# Side-chain swaps at a nanobody interface with YedF

Target, the bacterial sulfurtransferase-like selenium metabolism protein YedF: MPMPDSETVLLIPRYGMGNAEPDLQLKVMSTYLKLLDENNLLPAIICFYTEGVKLTVEGSPVLDVLQSLEAKGVRIIVCVNCLTYYDLSDKFRVGIECGLTDIIEAQWHASKVLSL

Starting nanobody: QVQLQESGGGLVAAGGSLRLSCAASGNISSAYEMGWYRQAPGKERELVASIWSPHSIYYADSVKGRFTISRDNAKNTVYLAMASLKPEDTAVYYCAAGSIFNLGGGPLTADKYDYWGQGTQVTVSS

Predicted starting complex, target first:
């Protein structure tokens, strides 16, 4: 059974990756996550906050891949205040609602933090 | 302080079923993984099952297909449904909770669980 990398935390603050047209940003994010899943490149924790929480809800193009990562032991935490801001609290479908204190704790315990 | 209380243990014939419950009281954070361990006489405590979310569940090979772990965050309760019980399942079953921030993904080792229940005896007669 593949084991997540206990030292890596991934931060996803946006509905996409990089700075470009929204379609390209989302396509690159989708491909990135798919490749992590397919190659078992598993961070210990993935944190979603601000606009990134939209990737964790019903209708997200990456929902299946996020659920697959979680099934492999990746811990997914989603900013509760950010879900509330976007009126998405009842629509998230992967991970656990957490506060900013939990995201800070993830960052402070990690040896490697990757922000996308 | 967080306290964990197991219930649902008892004596059951081989092939039977039991459902264990573990209620958490106090301020347990949502960033805790919950699990069940068991310890038979003269043996080391072993992980039976753990759960972070419905999509992140671990089972020991010896119970896979027979036991089901689930969690109700609204009630701060974790359950272990045990079916097709065997005499080898006889043990004291312990509920445990541990912060995900002490280790990355995957099942937590026993030394990473912050809170433990008192245990509930399960005895499976042949």
């Amino acid at each position: 059974m593949p084991m997540p990398d206990s030292e890596t935390v991934l931060l996803i603050p946006r509905y996409g990756m990089g700075n470009a047209e929204p379609d390209l940003q989302l396509k690159v994010m989708s491909t990135y996550l798919k490749l992590l899943d397919e190659n078992n490149l598993l961070p210990a924790i993935i944190c979603f906050y601000t606009e990134g929480v939209k990737l964790t809800v019903e209708g997200s193009p990456v929902l299946d891949v996020l659920q697959s990562l979680e099934a492999k032991g990746v811990r997914i935490i989603v900013c509760v205040n950010c879900l509330t801001y976007y009126d998405l609290s009842d629509k998230f479908r992967v991970g656990i609602e957490c506060g900013l204190t939990d995201i800070i704790e993830a960052q402070w315990h990690a040896s490697k933090v990757l922000s996308l | 302080q967080v306290q964990l209380q197991e219930s649902g243990g008892g004596l059951v014939a081989a092939g039977g079923s039991l459902r264990l419950s573990c209620a958490a009281s106090g301020n347990i954070s949502s960033a805790y993984e919950m699990g069940w361990y068991r310890q038979a006489p003269g043996k080391e405590r072993e992980l039976v099952a753990s759960i972070w979310s419905p999509h992140s569940i671990y089972y020991a090979d010896s119970v896979k297909g027979r036991f089901t772990i689930s969690r109700d965050n609204a009630k701060n309760t974790v359950y272990l449904a045990m079916a097709s019980l065997k005499p080898e399942d006889t043990a004291v079953y312990y509920c445990a909770a541990g912060s995900i921030f002490n280790l990355g993904g995957g099942p937590l080792t026993a030394d990473k669980y912050d809170y433990w229940g008192q245990g509930t005896q399960v005895t499976v007669s042949s």

The site combines YedF strand residues, including I45, R75, I77 and I96, with helical stretches bearing Q67, E70 and A71, and D102, E105 and A106. In the starting binder, CDR2 gathers around target E70, while F101 of CDR3 lies against target I45 and the D102 helix. E33 of CDR1 forms a salt bridge with target R75. Numbering is sequential along each chain and follows no antibody scheme.

All structures and binding effects described here are computed, and none has been measured. Each step is made on the running best and compared with it.

## CDR3 and CDR2 against the helices

The first step is F101Y/G105P. Binder F101 contacts target I45, D102, E105 and A106, while G105 only grazes target P4, A44, G73 and R75. The pair is predicted to be harmful and is dropped. The variant has no reliable modelled placement, so contacts cannot explain the result. A hydroxyl may be costly to bury, or proline may restrict the loop.

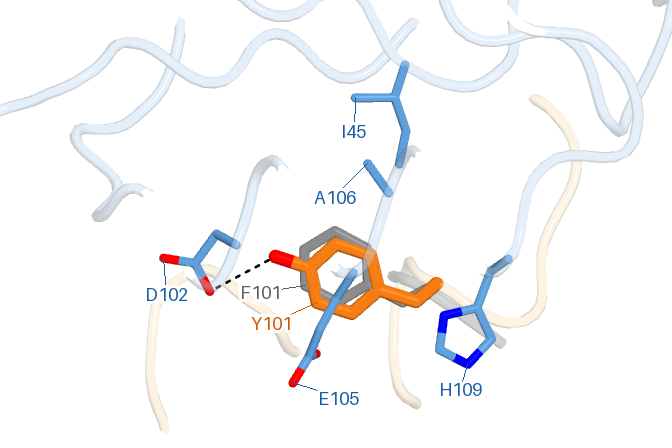
F101Y, with the old side chain in gray, the new one in orange, and target I45, D102, E105, A106 and H109 in blue. Throughout, dashed lines are the polar contacts of just the one model drawn; the text follows the consensus of the predictions, so the two can differ.

S53T/H55Y changes CDR2. Binder S53 hydrogen-bonds to target E70, and H55 rests against target Q67 and E70 while bonding backbone to backbone with A71. The variant is predicted to bind more weakly, so the starting design remains the running best. Its bound arrangement is uncertain. Both swaps add bulk near target E70, which makes crowding a possible cause.

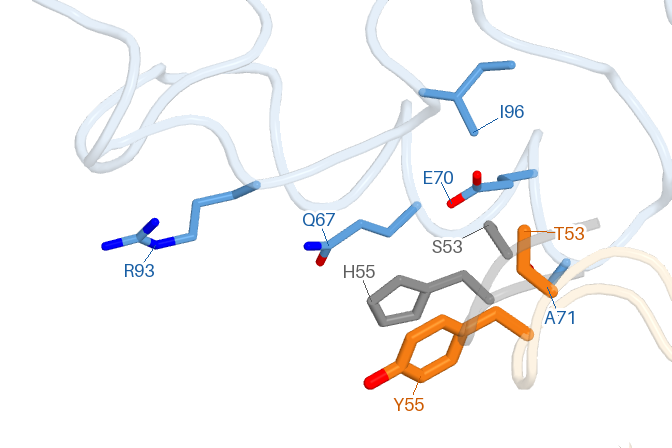
S53T/H55Y beside target Q67, E70, A71, R93 and I96.

G104L replaces a CDR3 glycine that only brushes target S6 and A44. The swap is expected to help and is carried forward. The leucine reaches target V9, I45, A106 and H109, although binder S56 loses its hydrogen bond to target R75. Covering this largely nonpolar patch, which glycine has no side chain to reach, probably outweighs the lost bond.

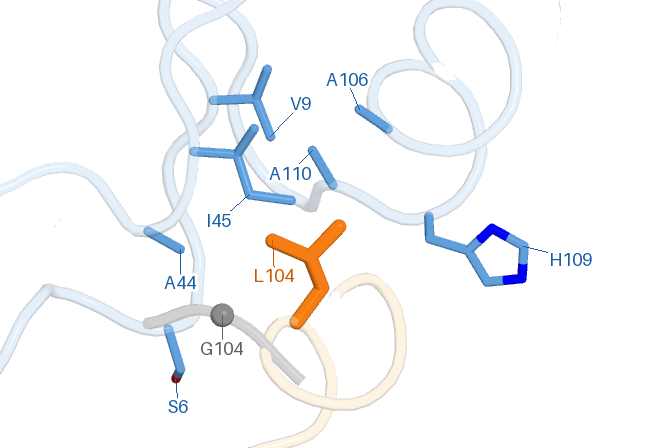
G104L among target S6, V9, A44, I45, A106 and H109.

## CDR1 and CDR2 along the strands

In A31P/H55S, the CDR1 alanine starts with only marginal contact to target C98 and D102, and the histidine meets target Q67, E70 and A71. The combination is computed to be favorable and becomes the running best. Binder P31 settles against target I77 and D102, while S55 stays against Q67 and E70 without the backbone bond to A71. Binder S56 regains its bond to target R75, but S30 loses one to the backbone of target E97, and S53 loses contact with target I96. Proline may add nonpolar contact and stiffen CDR1, and serine may ease crowding, but their contributions cannot be separated.

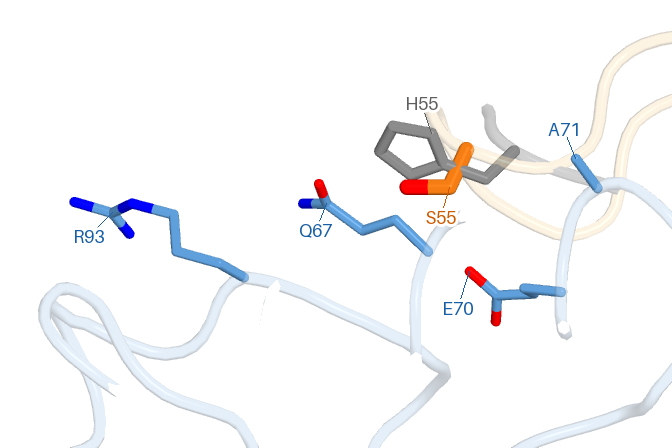
H55S near target Q67, E70, A71 and R93.

P31D/S53T replaces that proline, which touches target I77 and D102, along with the serine bonded to target E70. The variant is predicted to bind much more weakly and is discarded. No dependable complex emerges. An aspartate would plausibly be repelled by target D102 and poorly accommodated beside I77, though the threonine may contribute.

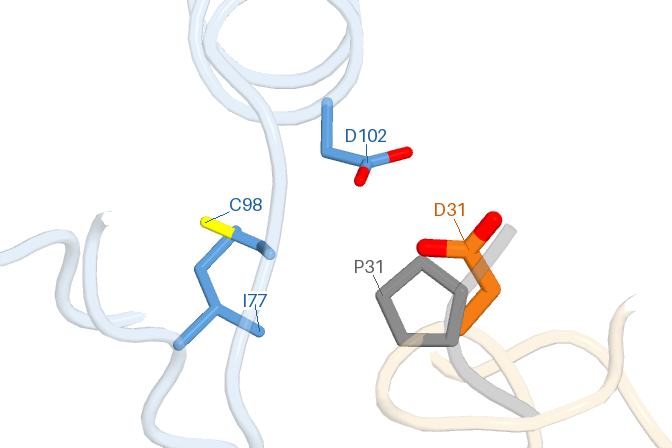
P31D shown with target I77, C98 and D102.

The next step is W52Y/P107R. Binder W52 hydrogen-bonds to target E70 and lies across E70, R75, I77 and I96, whereas P107 makes no consistent contact. The pair is predicted to be helpful, and both swaps are kept. Y52 still meets target E70, R75 and I96, exchanges I77 for G95, and now hydrogen-bonds to the backbone of I76. Tyrosine may suit this spot because it combines an aromatic face with a hydroxyl that can reach the strand backbone. Binder R107 also lacks a lasting contact, but an effect through charge or loop shape remains possible.

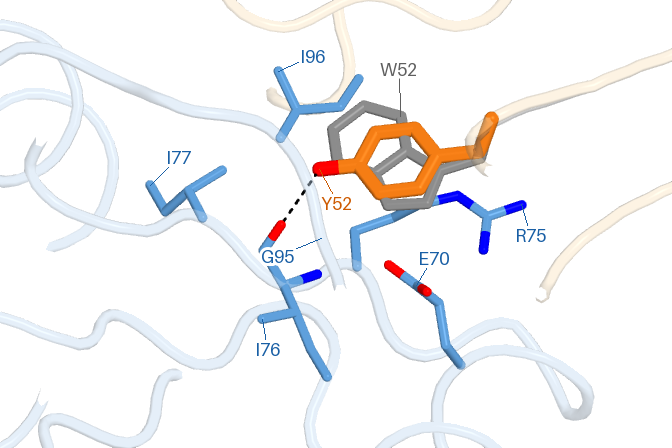
W52Y amid target E70, R75, I76, I77, G95 and I96.

S53R changes only the binder serine that hydrogen-bonds to target E70. It is expected to hurt substantially and is not retained. The variant cannot be placed on the target with confidence. Although arginine can pair with glutamate, this position may have too little room for a long side chain.

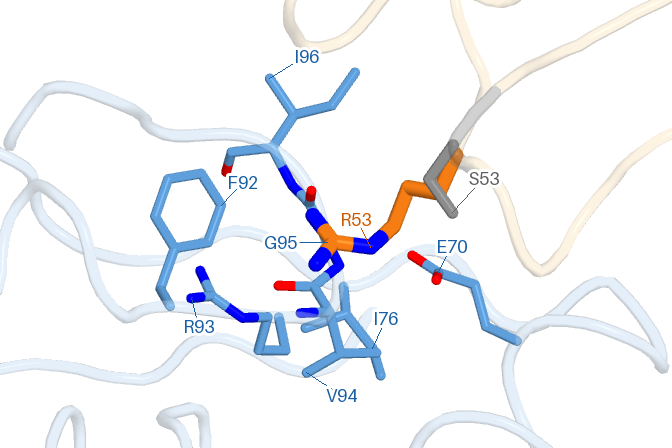
S53R shown with target E70, I76 and F92 through I96.

## The I45 patch and the surroundings of E70 and R75

F101R/L104P alters two hydrophobic CDR3 residues. Both touch target I45 and A106, with F101 also meeting D102 and E105, and L104 meeting V9 and H109. The result is computed to be strongly unfavorable, leaving the running best unchanged. R101 forms a salt bridge with target D102 and touches E105, while P104 merely skims target S6. Binder Y52 loses target G95, and G105 loses a backbone bond to target S6. The new charge pair apparently cannot compensate for uncovering the nonpolar patch.

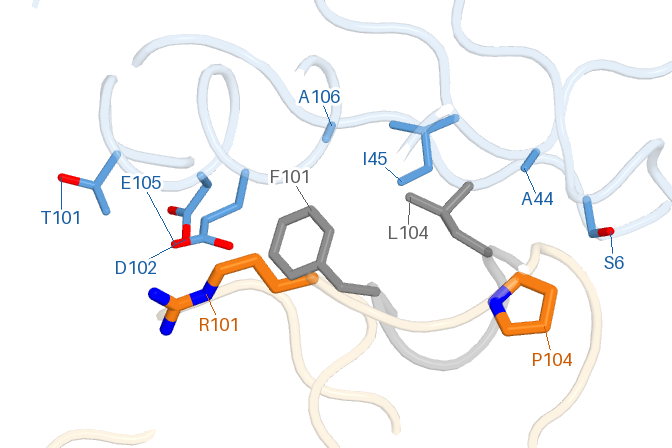
F101R/L104P near target S6, A44, I45, D102, E105 and A106.

S56A/L103A trims two side chains. Binder S56 touches target E70 and hydrogen-bonds to its backbone and to R75, while L103 leans on target R75. The variant is predicted to bind more tightly and becomes the running best. A56 keeps only the contact with E70, and A103 has no stable partner. Binder G106 gains backbone hydrogen bonds to target G73 and R75, the latter also present in the starting design. Binder L104 exchanges target V9 for S6, I100 leaves target I45, and G105 loses its bond to target S6. Smaller side chains may let the CDR3 backbone settle beside R75, though neither swap is tested alone.

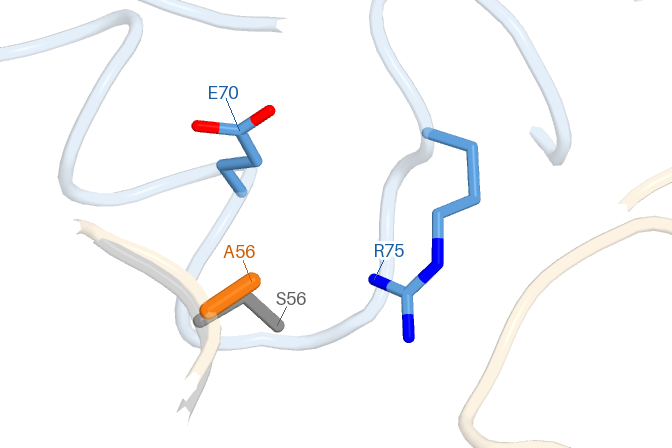
S56A next to target E70 and R75.

S53T/F101I changes the serine bonded to target E70 and the ring covering target I45, D102, E105 and A106. This step is predicted to be harmful and is set aside. T53 retains the hydrogen bond and touches target E70, G95 and I96. I101 meets target E105, A106 and H109 but misses I45 and D102. Elsewhere in the binder, P31 and I100 gain contacts while Y52, S55 and L104 lose some. Isoleucine may span the patch less well than a ring, but this step does not isolate it.

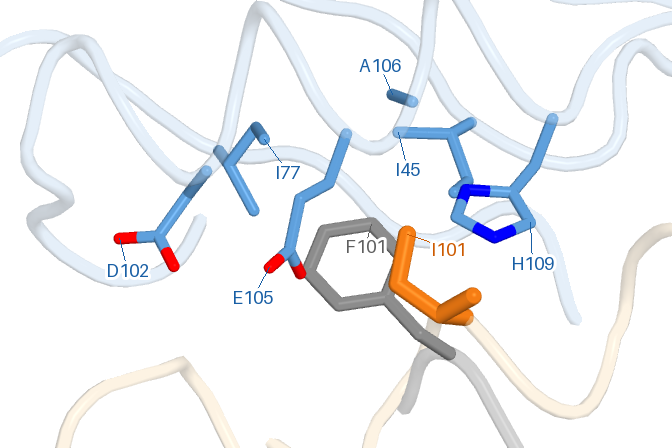
F101I with target I45, I77, D102, E105, A106 and H109.

Y52W/L104G restores two starting residues. Binder Y52 bonds to the backbone of target I76 and touches E70, R75, G95 and I96, while L104 contacts target S6, I45 and H109. Predicted binding is far weaker, so tyrosine and leucine stay. The variant has no well-defined binding mode. Removing both the hydroxyl and the nonpolar cover is a likely cause, consistent with the earlier steps at these positions.

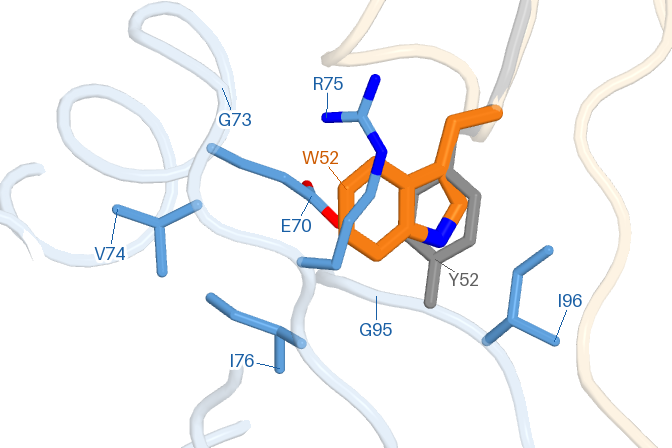
Y52W shown with target E70, R75, I76, G95 and I96.

## Contacts at the D102 and E70 helices

P31K/S55Y replaces the proline against target I77 and D102 and the serine against target Q67 and E70. The pair is expected to hurt greatly and is dropped. Its modelled placement is too uncertain to supply contacts. Any attraction between lysine and target D102 may be outweighed by the loss of proline's shape or by tyrosine's bulk.

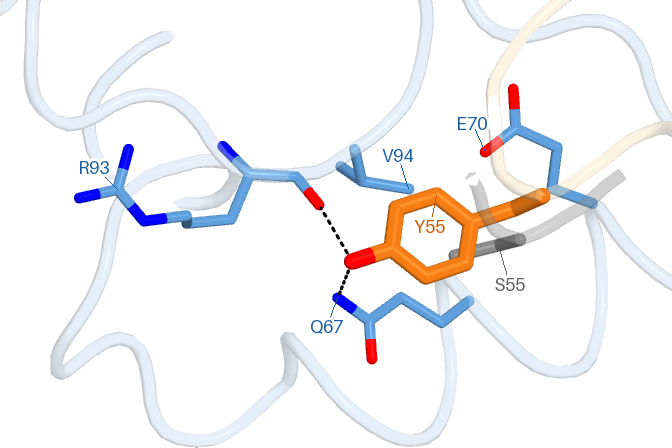
S55Y beside target Q67, E70, R93 and V94.

F101I now comes alone, replacing the ring that rests on target I45, D102, E105 and A106. It is computed to be unfavorable, and phenylalanine is retained. The isoleucine again meets target E105, A106 and H109 without reaching I45 or D102. Binder L104 loses target S6, and G106 loses its bonds to target G73 and R75. The ring therefore seems to support the loop as well as cover the patch. This swap could account for the S53T/F101I result, leaving the effect of threonine unresolved.

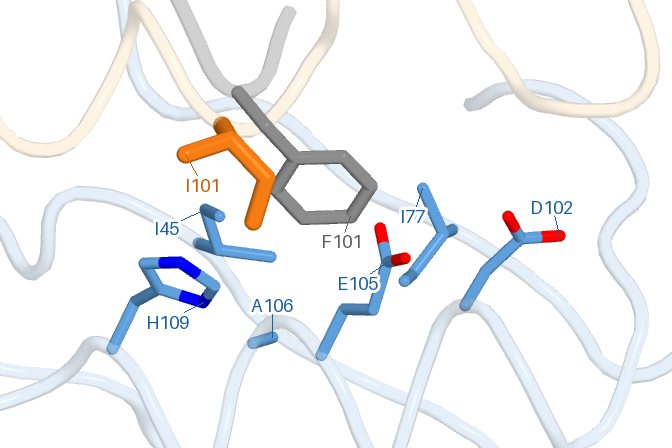
F101I as a single swap, near target I45, I77, D102, E105, A106 and H109.

S29N alters a CDR1 residue that scarcely reaches target D102. It is predicted to be harmless but offers no clear gain, and the running best keeps serine. Asparagine makes the same glancing contact, suggesting that the position is peripheral.

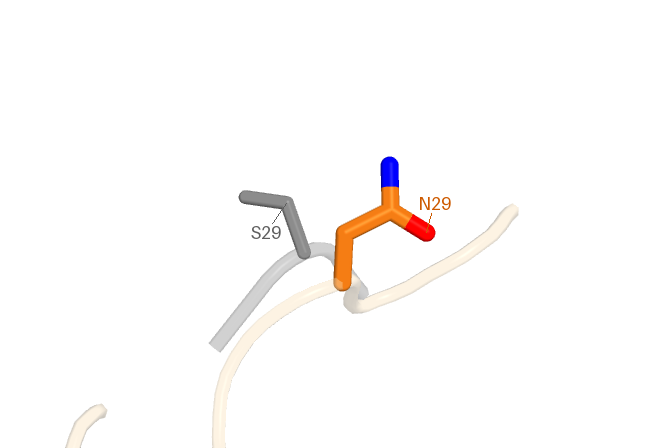
S29N, with no target residue close enough to be drawn.

S53K substitutes lysine for the binder serine bonded to target E70. The swap is predicted to be very harmful and is not adopted. No trustworthy bound structure results. As with arginine, the side chain's length probably costs more than its charge can return.

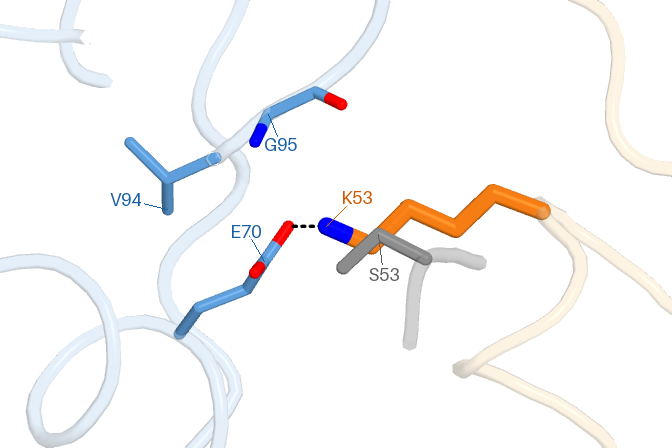
S53K shown with target E70, V94 and G95.

## The interface as a whole

The overall best design carries A31P/W52Y/H55S/S56A/L103A/G104L/P107R. It has a confidently modelled interface and is predicted to bind far more tightly than the starting nanobody.

Its sequence: QVQLQESGGGLVAAGGSLRLSCAASGNISSPYEMGWYRQAPGKERELVASIYSPSAIYYADSVKGRFTISRDNAKNTVYLAMASLKPEDTAVYYCAAGSIFNALGGRLTADKYDYWGQGTQVTVSS

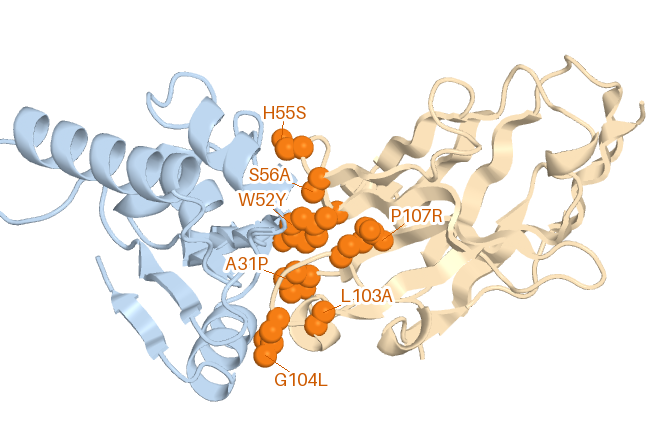
The final complex, with the target in pale blue, the binder in pale orange, and side chains that differ from the start as orange spheres.

The predictions favor hydrophobic cover over target I45 and the neighboring helix, supplied by phenylalanine at binder position 101 and leucine at 104. Around target E70, they favor a tyrosine at binder position 52 that reaches the I76 backbone, a hydrogen-bonding serine at 53, and small residues at 55 and 56. Target R75 is held by the salt bridge from binder E33 and by the G106 backbone, with alanine at nearby position 103. Binder P31 fits against target I77 and D102. The preferences at 31, 52, 55, 56 and 103 rest on paired swaps and are less certain.

The predictions argue against long, positively charged residues at binder position 53, replacing F101, and giving up the leucine at 104. More tentatively, they disfavor charge at 31 and tyrosine at 55. Despite the site's acidic residues, close fit and nonpolar cover appear to matter more than added positive charge at the contact surface.